# Mutations of a minibinder at the strand face of RelE

The surface covered by the binder lay on the bacterial addiction module toxin RelE. It consisted mainly of β-strands, with aliphatic and aromatic side chains at the center and basic residues around the edge. The binder, a helical protein of 93 residues, faced it with helices 2 and 3 and the loop between them. All complexes described here were computer models, and the binding outcomes drawn from them were predictions rather than measurements.

Target sequence: MRIISKRTLVDFWLVHAAAQRPLDEWFRFVRRAEWENSQDIKRDFASASFLGDNRVVFNIGGNKFRLIVWVNYAAQAVYIKFIGTHAEYDKIDVEKI

Starting binder sequence: GLEELLEELKELYEELKNKKDSNLKEIYKIFRKIFAYIDEDNEELDDLIAEMFEIMEKGSSEKEYKKFLKYFKKFLKKLKKYIKRLEKERKKQ

In the starting model, binder Tyr28, Arg32 and Phe35 on helix 2 lay against the target region around Ala75. On helix 3, binder Ile49 and Phe53 met target Ile4, and acidic side chains paired with target Arg2, Arg7 and Lys81. Each step mutated the current lead, initially the starting binder, and was compared with it.

## Helix 3 and the basic rim

Step 1 introduced D47M and E57N, and predicted affinity fell. Binder Asp47 had formed a salt bridge with target Arg7, whereas methionine found no stable partner. Asn57 retained the packing of Glu57 against target Trp70 but lost its salt bridge to Lys81. Binder Arg32 also lost its pairing with target Glu36. Reduced charge complementarity was a plausible cause, although the two mutations could not be separated.

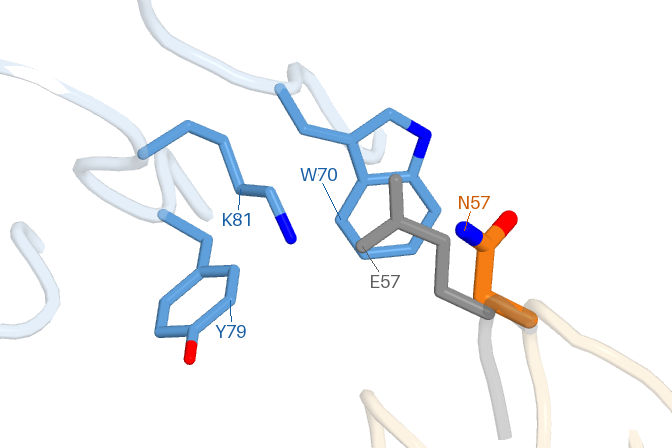
E57N near target Trp70, Tyr79 and Lys81, with the old side chain in gray, the new one in orange and target residues in blue. Each close-up shows one of several predicted models, with close polar atoms joined by dashes; only those that persist from model to model count as bonds in the text.

Step 2 combined E40D, E54D and M56L, with essentially no change in rank. In the binder loop, Asp40 kept the salt bridge to target Arg31, added one to Arg2 and touched Phe27. Asp54 still paired with target Lys81 but gave up the hydrogen bond to Tyr79, and position 56 made no lasting contact as either residue. The link from binder Arg32 to target Glu36 was again absent. Gains and losses may have balanced, and the starting binder remained the current lead.

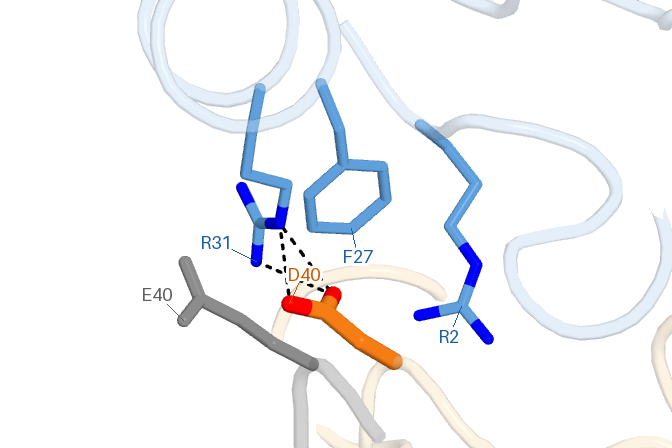
E40D beside target Arg2, Phe27 and Arg31.

In step 3, N23V, E43Y and D46E produced a predicted gain. Binder Glu43 had made no persistent contact, but Tyr43 lay against target Arg7, whose side chain offers a good surface for an aromatic ring. The longer Glu46 preserved the salt bridge to target Arg2 and also reached Ile4. Position 23 stayed out of contact. Elsewhere, binder Phe35 gained a backbone hydrogen bond to target Arg2, Phe53 shifted from target Ala75 to Ala77 and Tyr79, and Arg32 lost its bridge to target Glu36. The added packing probably helped, but no single mutation could be credited. All three were carried forward.

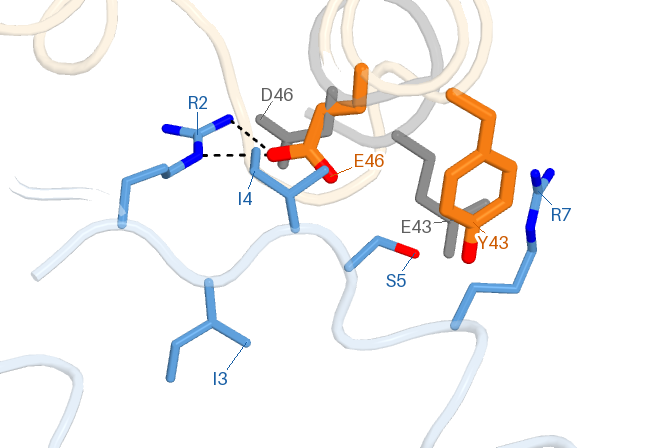
D46E and E43Y alongside target Arg2, Ile4, Ser5 and Arg7.

## The connecting loop and the central patch

D39W and Y43Q, in step 4, were strongly disfavored by the calculation, which could no longer place the binder reliably. Binder Asp39 had made a backbone hydrogen bond to target Arg2, and Tyr43 had rested on Arg7. A bulky indole might have distorted the loop, while glutamine removed the aromatic surface, but without a dependable model neither explanation could be checked.

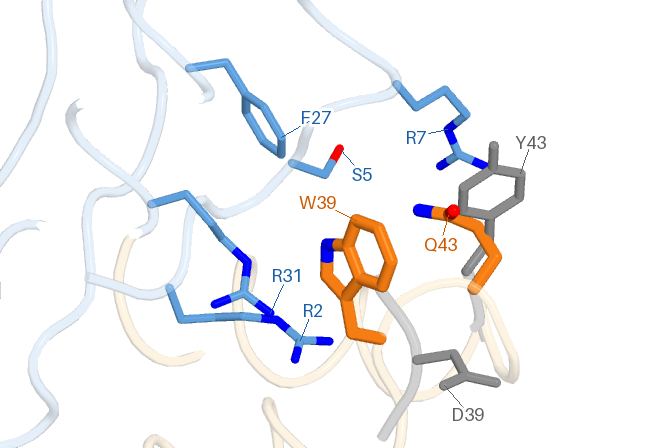
D39W and Y43Q, laid onto the earlier design's pose, near target Arg2, Arg7, Phe27 and Arg31.

Step 5 made F35M, F53Y and E54I, and the variant ranked far lower, with an uncertain binding mode. Binder Phe35 had covered target Arg2, Ala75 and Ala77, and Phe53 had sat among Ile4, Trp70, Ala77 and Tyr79. Binder Glu54 had hydrogen-bonded to target Tyr79 and paired with Lys81. Losing one ring, adding a hydroxyl to another in a largely nonpolar site, and removing a carboxylate could each have contributed.

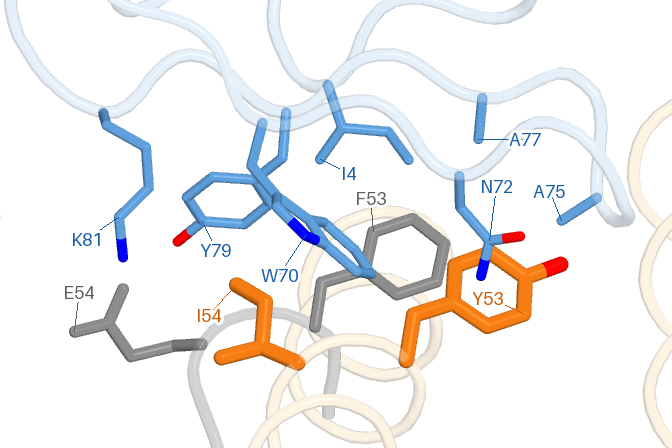
F53Y and E54I with target Ile4, Trp70, Ala77, Tyr79 and Lys81.

With K29R and E40R in step 6, predicted affinity fell sharply. Binder position 29 only grazed target Ala74 before and after. Position 40 still lay against target Arg31, but its salt bridge was replaced by two positive charges close together. Binder Ile38 lost its backbone hydrogen bond to target Arg2, and Glu46 left target Ile4, while new packing appeared elsewhere. Repulsion at position 40 was the likeliest cause, consistent with the tolerance of aspartate there, though E40R was not tested alone.

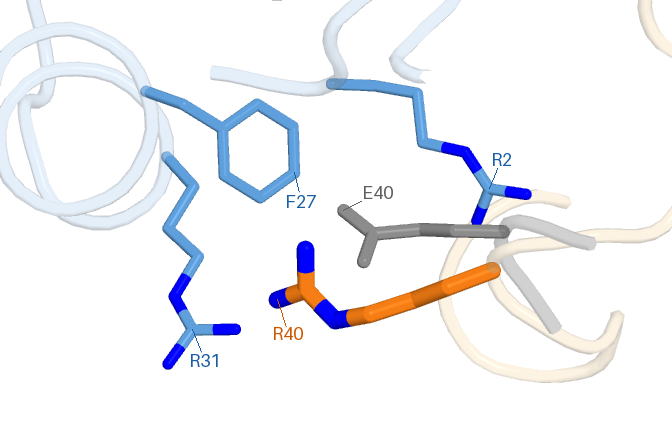
E40R next to target Arg2, Phe27 and Arg31.

Step 7, the single mutation I38D, gave a large predicted loss and no well-defined complex. In the current lead, binder Ile38 had hydrogen-bonded to target Arg2 through the backbone, an interaction that aspartate could in principle also make. The contacts therefore did not explain the result. The hydrophobic side chain may have held the loop in shape, a role for which a charged group is poorly suited.

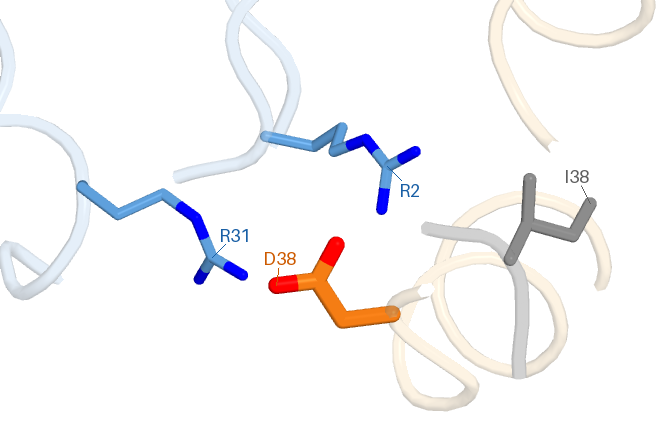
I38D, superimposed on the earlier design's pose, near target Arg2 and Arg31.

The combination of Y28S, D47Y and E54I in step 8 ranked much lower, and its position on the target was unresolved. Serine removed the ring with which binder Tyr28 had covered target Asn72, Ala74 and Ala75. The other mutations removed the carboxylates that had paired with target Arg7 and Lys81. E54I had also been part of step 5, but its own effect was unknown in both cases.

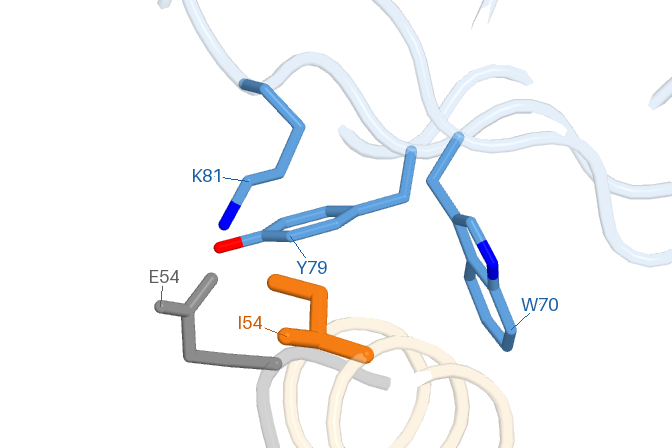
E54I, placed on the earlier design's pose, with target Trp70, Tyr79 and Lys81.

## The Trp70 region and the helix 2 face

In step 9, E57S alone raised predicted affinity. Binder Ser57 still packed against target Trp70 and Lys81, with a hydrogen bond to Lys81 in place of the salt bridge. Binder Met56 now reached Trp70 as well. Binder Lys58 lost its hydrogen bond to the backbone of target Ile97, but also its unfavorable proximity to Lys81. A smaller side chain may have let this end of helix 3 settle more closely. The salt bridge at position 57 was evidently dispensable, which cast some suspicion on D47M in step 1. The variant became the current lead.

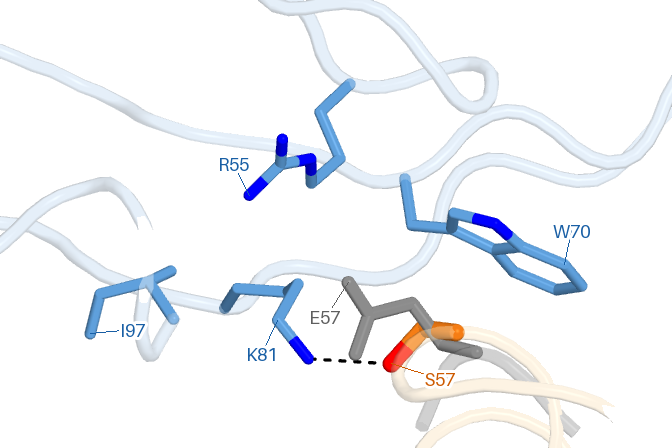
E57S among target Arg55, Trp70, Lys81 and Ile97.

Step 10 brought K25I, I49V and F53Y, and a steep predicted loss followed, with no trustworthy placement of the binder. Binder Lys25 had been only marginally in contact with target Ala74. Binder Ile49 and Phe53, however, had both packed on target Ile4. Shortening one and making the other more polar may have weakened this shared hydrophobic contact.

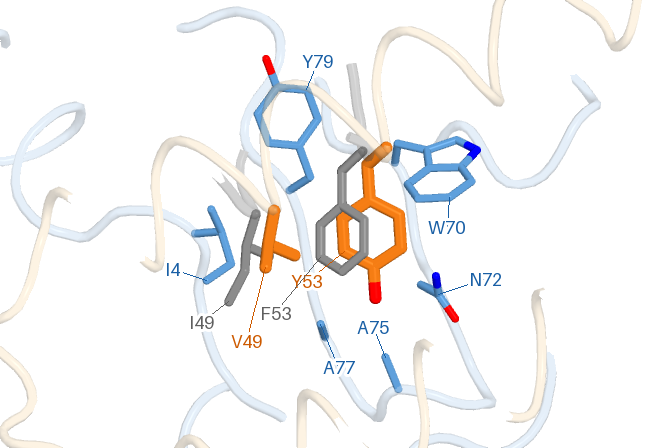
F53Y and I49V, overlaid on the earlier design's pose, near target Ile4, Trp70, Ala77 and Tyr79.

The calculation strongly disfavored R32I, F35V and D47F in step 11 and did not settle on a complex. Binder Arg32 had lain along target Ala75 and Gln76, next to the patch covered by Phe35. Both replacements were shorter and β-branched, so they may have reached less far and destabilized helix 2. Phenylalanine at position 47, meanwhile, could not reproduce the salt bridge to target Arg7.

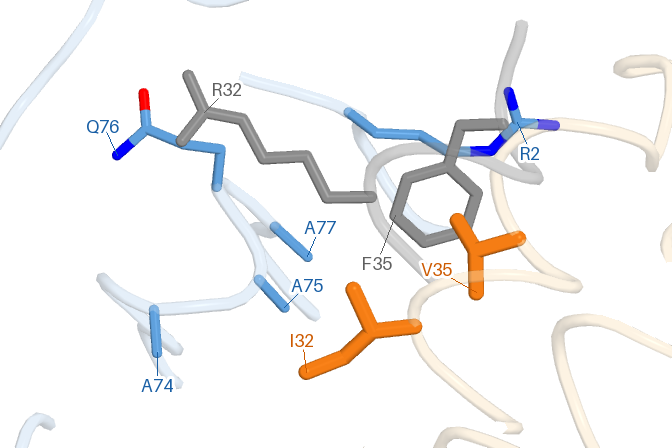
F35V and R32I facing target Arg2, Ala75, Gln76 and Ala77.

R32H and E46F, in step 12, left the ranking about level. Binder His32 kept the packing against target Ala75 and Gln76. Phe46 lost the salt bridge to target Arg2 but packed on both Arg2 and Ile4, while the backbone hydrogen bonds from binder Ile38 and Asp39 to Arg2 disappeared. Aromatic packing may have compensated for these polar losses. Neither mutation was retained.

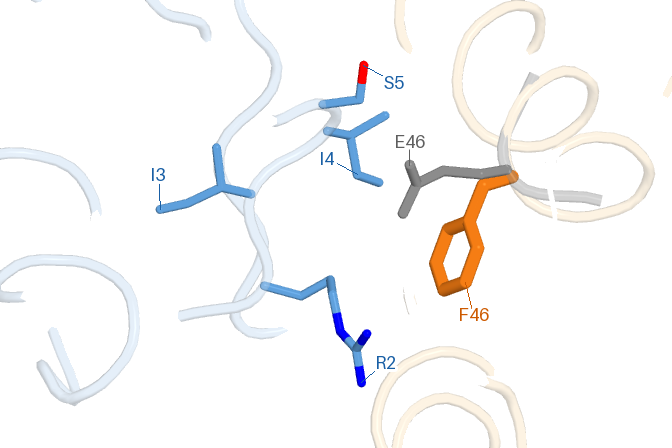
E46F beside target Arg2, Ile3, Ile4 and Ser5.

Step 13 tested S57H, and predicted affinity dropped steeply. Like serine, binder His57 packed against target Trp70 and Lys81 and hydrogen-bonded to Lys81, and it additionally touched target Arg55. Binder Met56, however, no longer reached Trp70. Since this contact had also been absent with glutamate at position 57, larger side chains may have held the helix away from the surface, although that alone hardly accounted for the size of the loss.

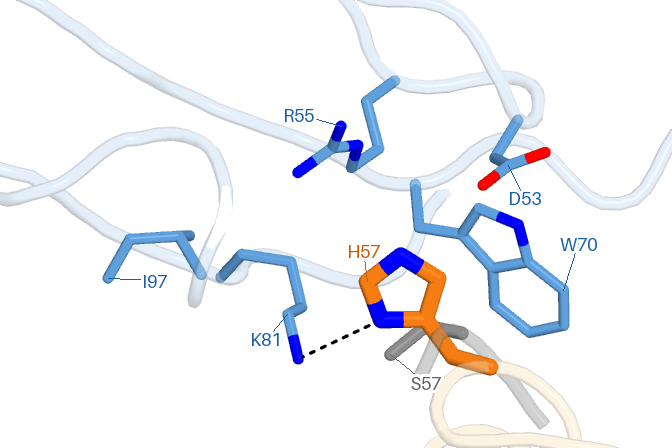
S57H with target Asp53, Arg55, Trp70, Lys81 and Ile97.

## The periphery and the aromatic contacts

After K19G and K73G in step 14, the binder ranked higher. Neither position, one in a loop and the other in helix 4, contacted the target consistently before or after. The only new contact was packing of binder Glu40 on target Arg2, which did little to explain the gain. Removing positive charge opposite a basic target, or subtly altering the fold, might have contributed. Both mutations entered the current lead.

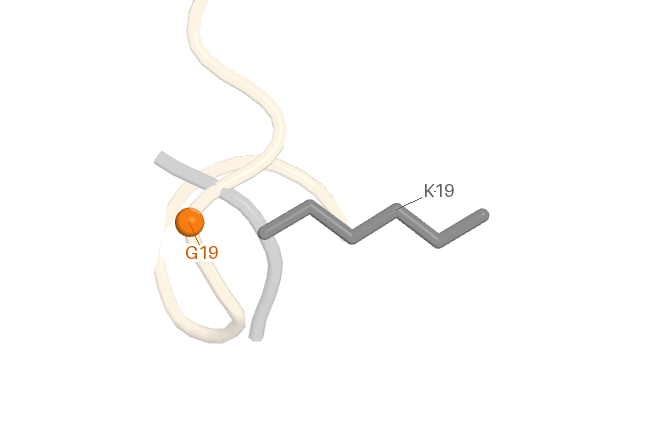
K19G, with no target residue close enough to be drawn.

Y28F in step 15 was neutral in the calculation and was not kept. Binder Phe28 covered target Asn72, Ala74 and Ala75 just as tyrosine had, and binder Phe53 gained contacts with Asn72 and Ala75. The hydroxyl thus appeared unnecessary, with the ring supplying the packing.

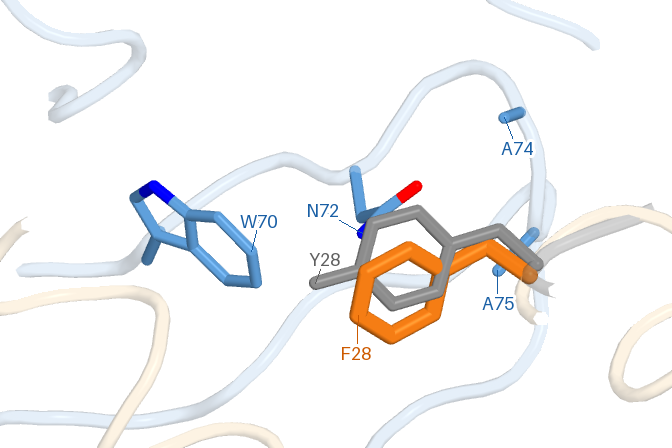
Y28F against target Trp70, Asn72, Ala74 and Ala75.

Step 16 combined D39L, I49L and F53M, which ranked far lower and yielded no reliable arrangement of the two chains. Binder Asp39 had by then only a slight contact with target Arg2. The replacements for Ile49 and Phe53 were both hydrophobic, so shape may have mattered over target Ile4 and Trp70, although an effect of Leu39 on the loop could not be excluded.

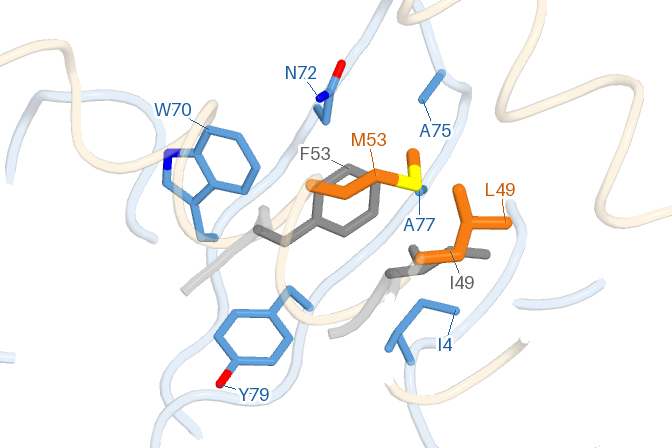
F53M and I49L, laid onto the earlier design's pose, with target Ile4, Trp70, Ala77 and Tyr79.

In step 17, E54D left predicted affinity essentially unchanged. Binder Asp54 retained the hydrogen bond and packing with target Tyr79, as well as the salt bridge to Lys81. Together with step 2, this suggested that a carboxylate of either length suited the site. The current lead kept glutamate.

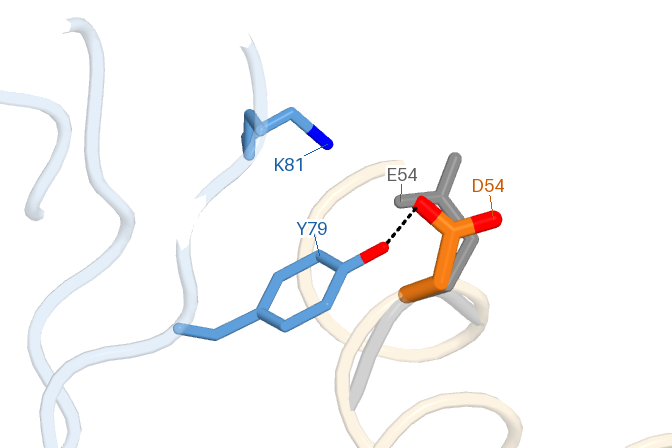
E54D next to target Tyr79 and Lys81.

Step 18 introduced I38A, I49V and F53I, giving a large predicted loss and an ill-defined binding mode. All three binder side chains became smaller: one in the loop that bonded to target Arg2, and two over target Ile4, including the ring that had also reached Trp70, Ala77 and Tyr79. Underpacking was a reasonable inference, but it could not be assigned to one position.

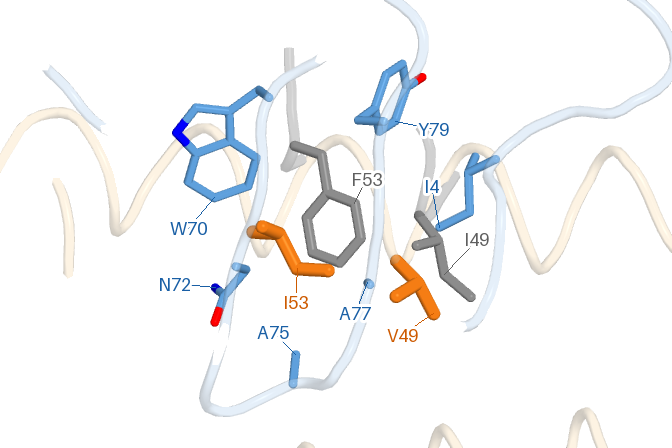
F53I and I49V near target Ile4, Trp70, Ala77 and Tyr79.

## The interface as a whole

The best design was that of step 14, which carried K19G, N23V, E43Y, D46E, E57S and K73G. It ranked far higher than the starting binder, and its interface was predicted with confidence.

Final binder sequence: GLEELLEELKELYEELKNGKDSVLKEIYKIFRKIFAYIDEDNYELEDLIAEMFEIMSKGSSEKEYKKFLKYFGKFLKKLKKYIKRLEKERKKQ

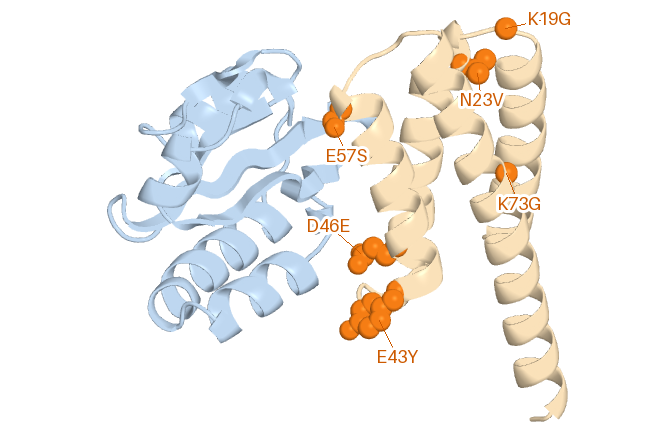
The final complex, with the target in pale blue, the binder in pale orange and side chains that differ from the start as orange spheres.

The predictions favored a well-filled hydrophobic center. Binder Phe53 and Ile49 covered target Ile4, with Phe53 extending to Trp70, Ala77 and Tyr79, while Phe35 and either aromatic residue tested at position 28 covered the region around target Ala75. Every variant that altered binder position 35, 49 or 53 ranked far lower, although always with other mutations present.

Around the rim, the calculations favored acidic binder residues at position 40 facing target Arg31, at 47 facing Arg7 and at 54 facing Lys81 and Tyr79. The highest-ranking designs also had Tyr43 against target Arg7, and either glutamate or phenylalanine at 46 against Arg2 and Ile4. Single mutations supported keeping isoleucine in the loop at position 38 and placing a small, polar serine at 57. The changes to avoid, according to the predictions, were aspartate at 38, a bulky histidine at 57 and, probably, a positive charge opposite target Arg31.